Student: The target is the T6SS protein Cts2N from Enterobacteriaceae, possibly just one domain of it: MIETVPDANDNAPVAVDIVAVSDSALTPTVQALTAAQWFNAKSQLLRDAPDGLRVWSLELVPGSRFVANENPLLGAQAEAILLFARYRSEGEHRLRLDNDNALHLLLMTDEAVLAP

The starting design is a 71-residue minibinder: GSKKNVTVVYEVTRKKFEKNEDYIEKFIVDVVRFFAGDLDVLQFGLGADDEYVFIFVNKGIRVTFTIRIID

Co-folded model of the target and the binder:
Amino acid sequence: MIETVPDANDNAPVAVDIVAVSDSALTPTVQALTAAQWFNAKSQLLRDAPDGLRVWSLELVPGSRFVANENPLLGAQAEAILLFARYRSEGEHRLRLDNDNALHLLLMTDEAVLAP
Amino acid sequence: GSKKNVTVVYEVTRKKFEKNEDYIEKFIVDVVRFFAGDLDVLQFGLGADDEYVFIFVNKGIRVTFTIRIID
Repeated sequence: MIETVPDANDNAPVAVDIVAVSDSALTPTVQALTAAQWFNAKSQLLRDAPDGLRVWSLELVPGSRFVANENPLLGAQAEAILLFARYRSEGEHRLRLDNDNALHLLLMTDEAVLAP
Repeated sequence: GSKKNVTVVYEVTRKKFEKNEDYIEKFIVDVVRFFAGDLDVLQFGLGADDEYVFIFVNKGIRVTFTIRIID
């Protein structure tokens, strides 16, 4: 589930990439990126490692709530799962996800957080 | 072969729905593409009143995307 607060990101859609890293050699590189760096390098990283990364790209409208009965990335055999949220505000805007739990993401005014 | 049924519920106020139609359409396409792969043809169905239902079928995967207006 992804919930986006009504005033998120200065009332602009929030781009969210959920990245499953299956090549352990890539994890230090991807885990070190901020969201801004990820979105700038995304196309090149996917071209360089077509089998090592899998990405689910979404744009969330402020004030929306999204639920799906399926999330194949959380059940995937991945070395790491990372979430990048493209906010206009400063910050890393990066979360490390647990691949054995249902995702409950809250897109707040200026930051993405995992709900308990 | 396995067939997969994916259900998605997207809740939004009427005002935000009307203001962001292009982004919501893109969101539907992105979700459908993620679960069912790249599509050559998009299929749309509409409900009435406060609920819009879209059904996509590709490669044995059915995606049912429901937009629910919450005000």

Where do they meet?

Tutor: The binder's first strand pairs with the target's backbone at Arg65, Val67 and Asn69. Its first helix lies across the target's Trp56, Leu58, Val61, Phe66 and Pro72. All structures and changes in binding here come from computation, not measurement.

Student: Round one is Val12Ile. The binder's strand residue Val12 only grazes the target's Gly63.

Tutor: Predicted affinity rises, making this the current lead. Ile12 reaches the target's Val61, so the extra carbon probably improves nonpolar contact.

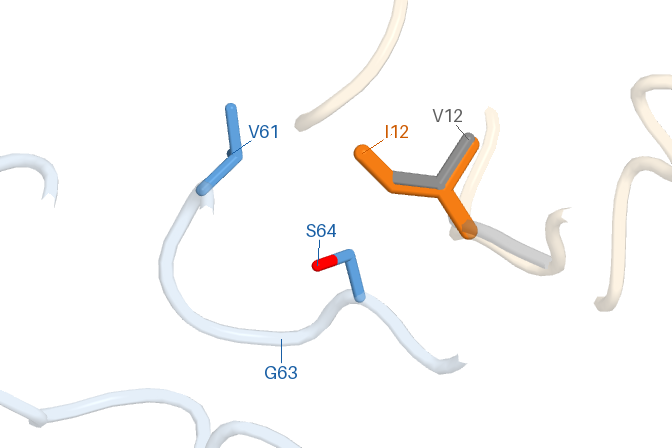
Val12Ile near the target's Val61, Gly63 and Ser64, with the old side chain gray, the new one orange and target residues blue. Throughout, dashed lines are the polar contacts of just the one model drawn; only those that persist from model to model count as bonds in the text.

Student: Round two is Val8Leu/Asn20Tyr. Val8, on the strand, touches the target's Ala68; Asn20, on the helix, touches its Val61.

Tutor: Predicted affinity rises, and both mutations are kept. Leu8 spans the target's Phe66 and Ala68. Tyr20 covers its Pro13, Val61 and Pro62 and hydrogen-bonds to its Asn11 backbone, though Ile12 loses Val61. Both larger side chains plausibly bury more surface, but their effects can't be separated.

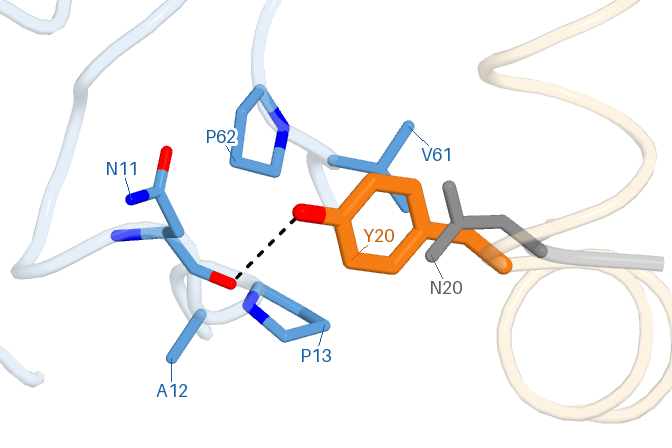
Asn20Tyr beside the target's Asn11, Pro13, Val61 and Pro62.

Student: What about Tyr10Phe/Tyr20His/Ile24Leu/Phe27Tyr? Tyr10 hydrogen-bonds to the target's backbone at Glu59 and Val61, and Tyr20 at Asn11. Ile24 meets the target's Val61, and Phe27 its Leu58, Glu59 and Phe66.

Tutor: Predicted affinity falls sharply, and the binder can't be placed reliably. Removing Tyr10's hydroxyl or adding one at the largely nonpolar site of position 27 might hurt, but no mutation can be singled out.

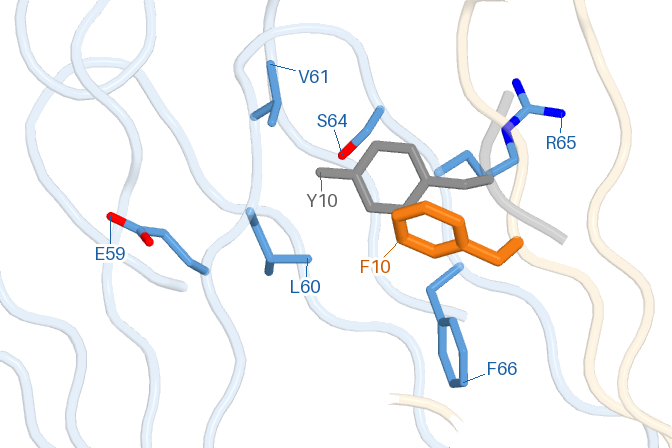
Tyr10Phe with the target's Glu59, Val61, Ser64 and Phe66.

Student: Round four tries Phe27Met/Phe35Ile. Phe27 has those same neighbors, and Phe35, further along the helix, rests against the target's Trp56 and Pro72.

Tutor: Predicted affinity holds steady, so the current lead stays. Met27 keeps the same partners, while Ile35 retains only Pro72 and the binder's Phe34 gains the target's Val55 and Leu73. Other hydrophobic side chains seem able to stand in for these rings.

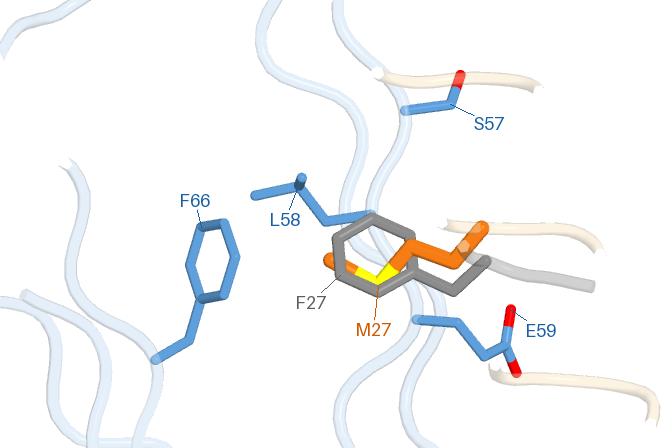
Phe27Met by the target's Leu58, Glu59 and Phe66.

Student: And Ile24Phe/Phe35His, replacing the residues that touch the target's Val61 and its Trp56 and Pro72?

Tutor: Here predicted affinity falls. Phe24 hardly reaches Val61, and His35 keeps only Pro72. Ile35 also gave up Trp56 without an overall cost, so histidine's polarity or a poor fit at 24 is the likelier cause.

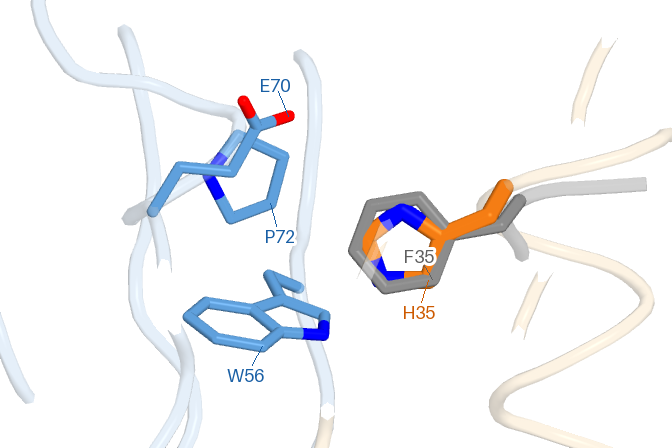
Phe35His near the target's Trp56, Glu70 and Pro72.

Student: Round six is Lys4Phe/Thr7Asn/Tyr10Leu/Val31Gln. Lys4 forms a salt bridge with the target's Glu70, and Thr7 pairs with its Asn69. Tyr10 has its hydrogen bonds and touches the target's Val61, Ser64 and Phe66, while Val31, on the helix, meets its Trp56.

Tutor: Predicted affinity rises, and all four enter the current lead. Phe4 makes no lasting contact, Asn7 preserves the pairing, and Leu10 keeps Ser64 and Phe66. Gln31 hydrogen-bonds to the target's Trp56 and Ser57 backbone. Its amide may compensate for the lost polar contacts, though no mutation is isolated here.

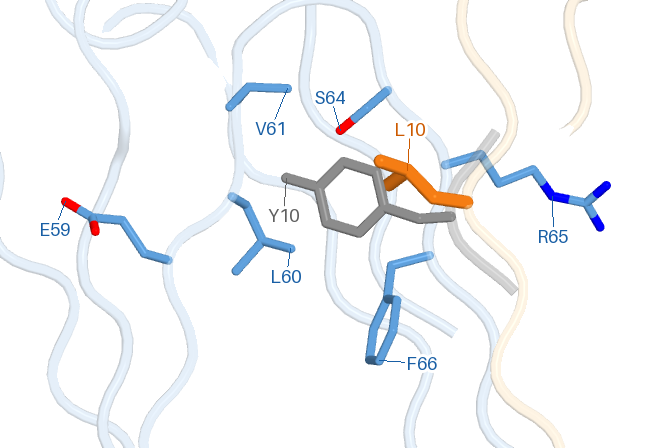
Tyr10Leu with the target's Glu59, Val61, Ser64 and Phe66.

Student: Then Lys19Val/Tyr20Ala? On the helix, Lys19 skims the target's Asn11, while Tyr20 bonds to that residue's backbone and covers Val61 and Pro62.

Tutor: The pair lowers predicted affinity. Val19 has no regular partner, Ala20 reaches only the target's Val61, and Ile24 loses that contact. Since Lys19 touched so little, the missing tyrosine probably matters more.

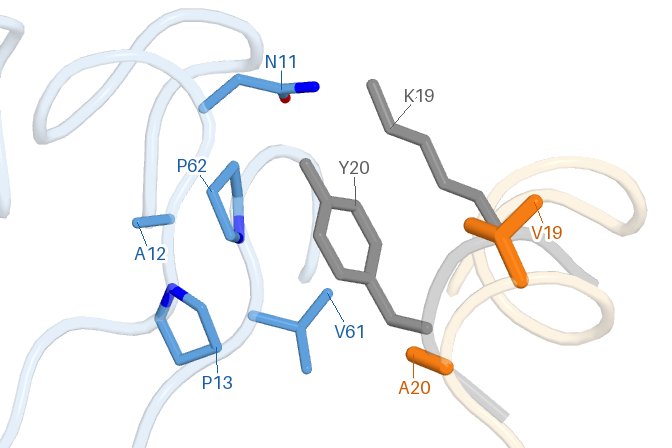
Tyr20Ala and Lys19Val near the target's Asn11, Pro13, Val61 and Pro62.

Student: Round eight is Ile70Leu, at a binder loop residue with no consistent target contact.

Tutor: Predicted affinity is essentially unchanged, and the mutation isn't kept. Leu70 likewise stays clear of the target.

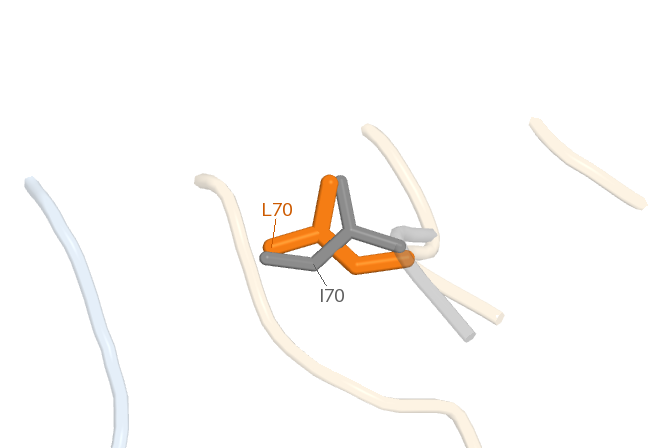
Ile70Leu, with no target residue close enough to draw.

Student: What does Asn7Thr do? Asn7 pairs backbone to backbone with the target's Asn69.

Tutor: It leaves predicted affinity level, so Asn7 stays. Threonine makes the same contacts, as suits a main-chain interaction. This suggests that round six's gain came from its other mutations.

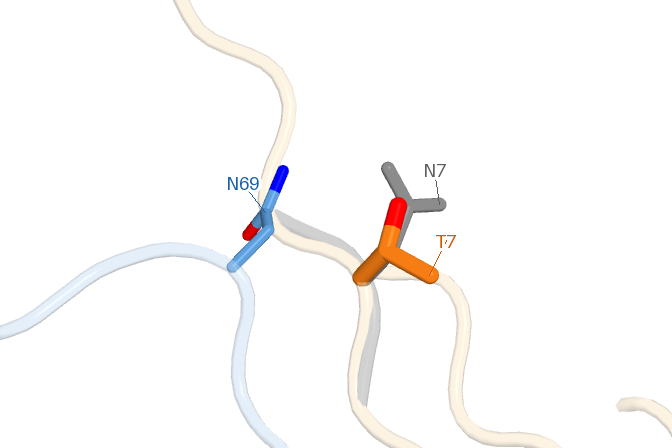
Asn7Thr beside the target's Asn69.

Student: Round ten is Asn5Lys. Early in the strand, Asn5 makes a hydrogen bond involving backbone with the target's Asn69.

Tutor: Predicted affinity scarcely moves, and the current lead stands. Lys5 only brushes Asn69, so that peripheral bond appears dispensable.

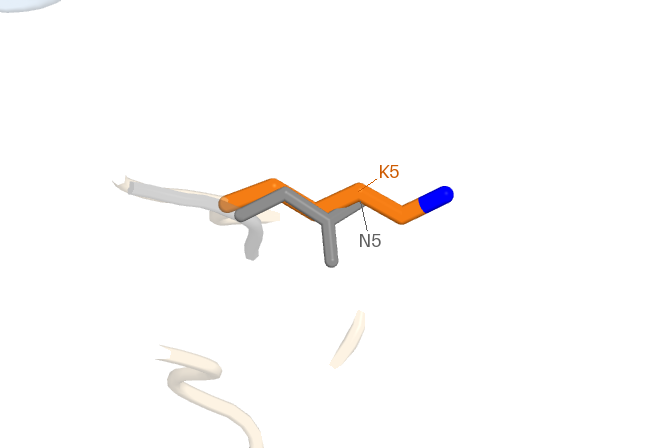
Asn5Lys, shown without target residues because none is near enough.

Student: Next is Ile12Phe/Phe27Tyr/Phe35Leu/Phe65Pro. Ile12 now touches the target's Ser64, Phe27 its Leu58, Glu59 and Phe66, and Phe35 its Trp56 and Pro72. Phe65, on the binder's third strand, also meets the target's Phe66.

Tutor: Predicted affinity falls steeply, leaving no trustworthy placement. Proline lacks the backbone NH used in strand pairing and could disrupt the binder's sheet. Tyr27 also featured in round three's fall, but neither round isolates it.

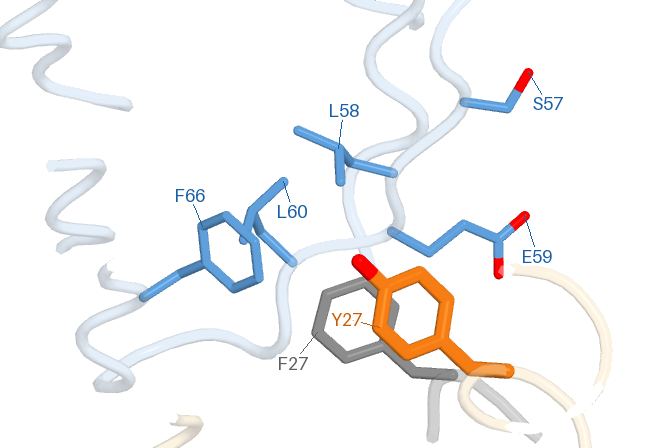
Phe27Tyr among the target's Leu58, Glu59, Leu60 and Phe66.

Student: How about Lys3Met/Val6Thr/Phe27His/Phe34His? Lys3 has no stable partner, and Val6 touches the target's Glu70. Phe27 sits against its Leu58, Glu59 and Phe66, and Phe34 against its Trp56 and Pro72.

Tutor: There is a fall in predicted affinity. Met3 stays free, Thr6 keeps Glu70, and His34 keeps its partners while adding a hydrogen bond to the target's Ser57 backbone. However, His27 retains only Glu59, and Leu10 loses the target's Ser64 and Phe66. Weaker hydrophobic packing around Phe66 is a plausible cause.

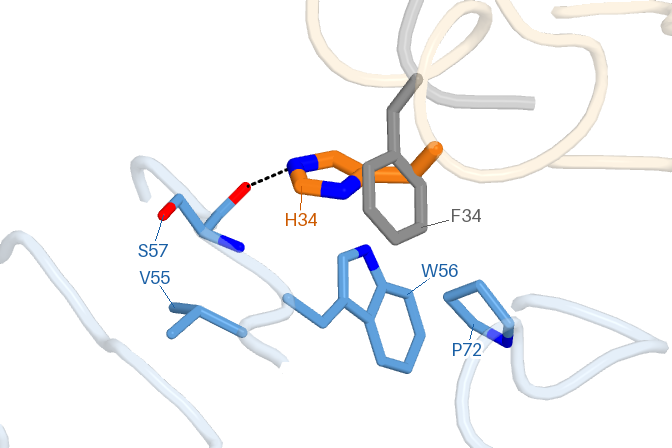
Phe34His near the target's Trp56, Ser57 and Pro72.

Student: Round thirteen is Leu10Phe/Glu11Gln/Lys19Pro/Phe35His. Leu10 meets the target's Ser64 and Phe66, and Glu11 pairs and forms a salt bridge with its Arg65. Lys19 grazes its Asn11, and Phe35 touches its Trp56 and Pro72.

Tutor: Predicted affinity falls a long way, and the arrangement becomes uncertain. Glutamine removes the salt bridge's negative charge, proline can break the helix, and Phe10 and His35 each appeared in earlier falls. Any of them could contribute.

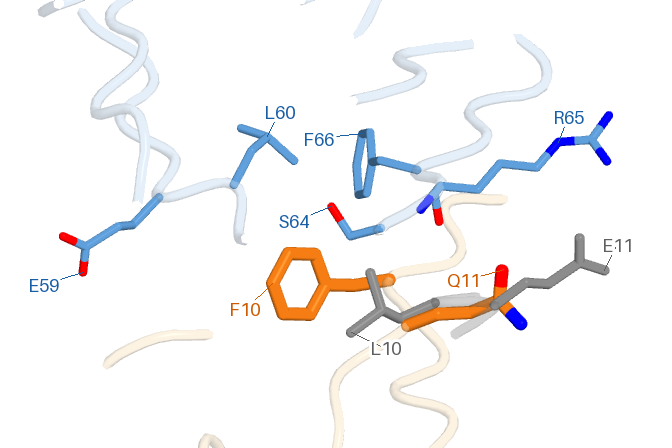
Leu10Phe and Glu11Gln by the target's Ser64, Arg65 and Phe66.

Student: And Lys16Leu/Val29Pro? Both are helix positions: Lys16 touches the target's Pro6 and hydrogen-bonds to its backbone, while Val29 makes no regular contact.

Tutor: The fall in predicted affinity is large, with no dependable binding position. Round four lost the Lys16 bond without an overall penalty, so I suspect Pro29 distorts the helix.

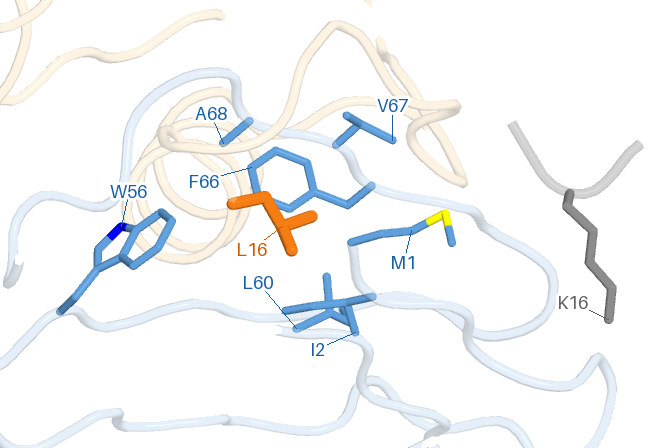
Lys16Leu, overlaid on the earlier design's pose, with target residues including Met1, Ile2, Trp56 and Phe66.

Student: Round fifteen is Lys26Arg, at a helix residue with no persistent target partner.

Tutor: Predicted affinity stays about the same, so Lys26 remains. Arg26 just reaches the target's Glu59, apparently too loosely for the opposite charges to help.

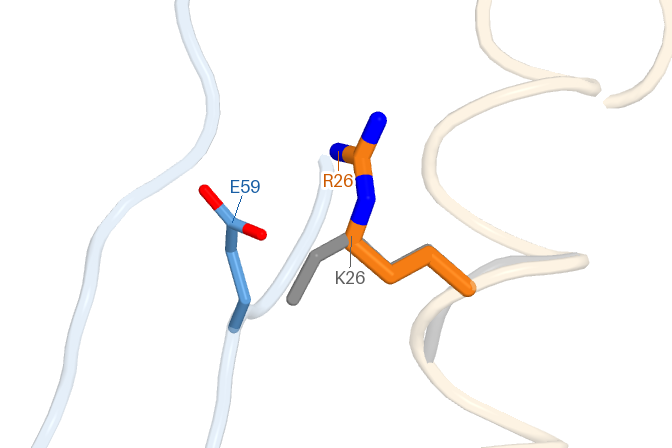
Lys26Arg near the target's Glu59.

Student: What happens with Asn7Ser/Leu10Trp? Asn7 pairs with the target's Asn69, and Leu10 lies against its Ser64 and Phe66.

Tutor: Predicted affinity falls heavily. Ser7 preserves the pairing, whereas Trp10 touches the target's Leu60, Val61 and Ser64 but loses Phe66. The bulky indole probably can't sit as tyrosine and leucine did.

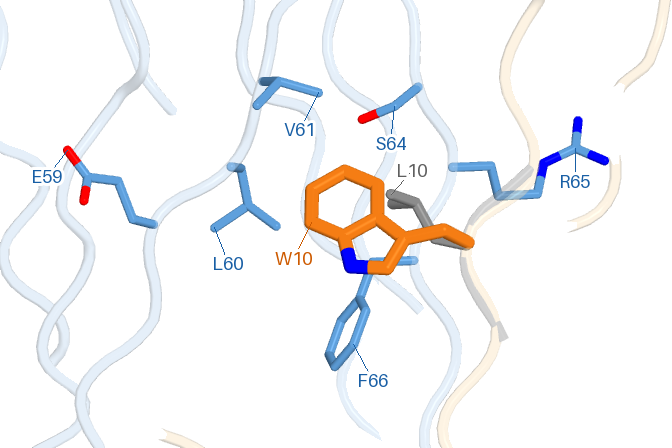
Leu10Trp among the target's Leu60, Val61, Ser64 and Phe66.

Student: Round seventeen is Lys19Glu/Tyr20Leu/Phe34Leu/Phe35Gln. Lys19 skims the target's Asn11, Tyr20 engages its Asn11, Val61 and Pro62, and both phenylalanines touch its Trp56 and Pro72.

Tutor: This brings a large fall in predicted affinity. Glu19 has no partner, and Leu20 keeps only Val61. Leu34 holds its contacts, but Gln35 merely brushes the target's Glu70 and Pro72. Loosening both ends of the helix's contact surface may explain it.

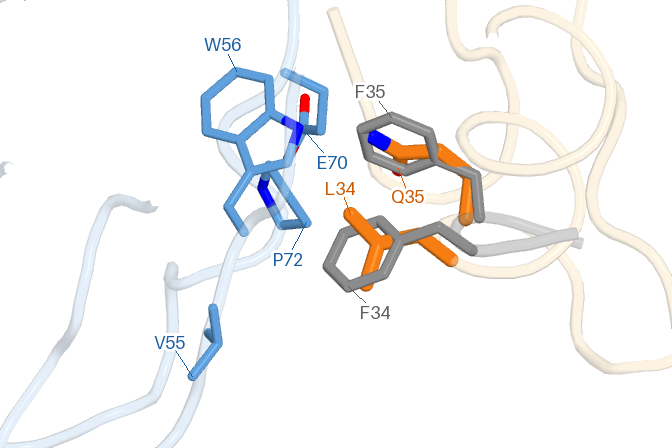
Phe34Leu and Phe35Gln near the target's Trp56, Glu70 and Pro72.

Student: Which design comes out best overall?

Tutor: The lead from round six, carrying Lys4Phe/Thr7Asn/Val8Leu/Tyr10Leu/Val12Ile/Asn20Tyr/Val31Gln. Its predicted affinity is far above the start's, and its interface is modelled with confidence.

Its sequence is: GSKFNVNLVLEITRKKFEKYEDYIEKFIVDQVRFFAGDLDVLQFGLGADDEYVFIFVNKGIRVTFTIRIID

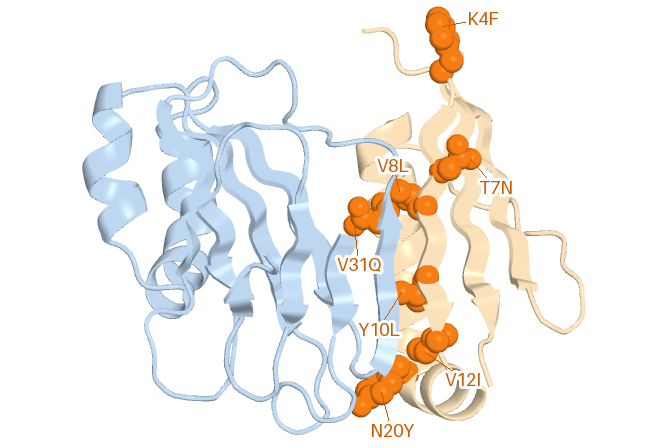
The final complex, with the target pale blue, the binder pale orange and side chains that differ from the start as orange spheres.

Student: So what does this target want from a binder?

Tutor: The predictions favor a strand whose positions 7, 9 and 11 pair with the target's Asn69, Val67 and Arg65, with Glu11 adding a salt bridge. Asparagine and threonine serve equally at 7. Leu8 and Leu10 cover the target's Phe66, and isoleucine is preferred to valine at 12.

On the helix, they favor Tyr20 by the target's Asn11 and Pro62, Ile24 against its Val61, and Gln31 bonding to its Trp56 and Ser57. Position 27 suits phenylalanine or methionine over the target's Leu58 and Phe66, and hydrophobic side chains at 34 and 35 suit its Trp56 and Pro72.

They disfavor prolines within the helix or sheet, tryptophan or phenylalanine at 10, losing Tyr20, and more polar residues at 27 or 35. Those warnings are inferences, since each of these mutations came alongside others.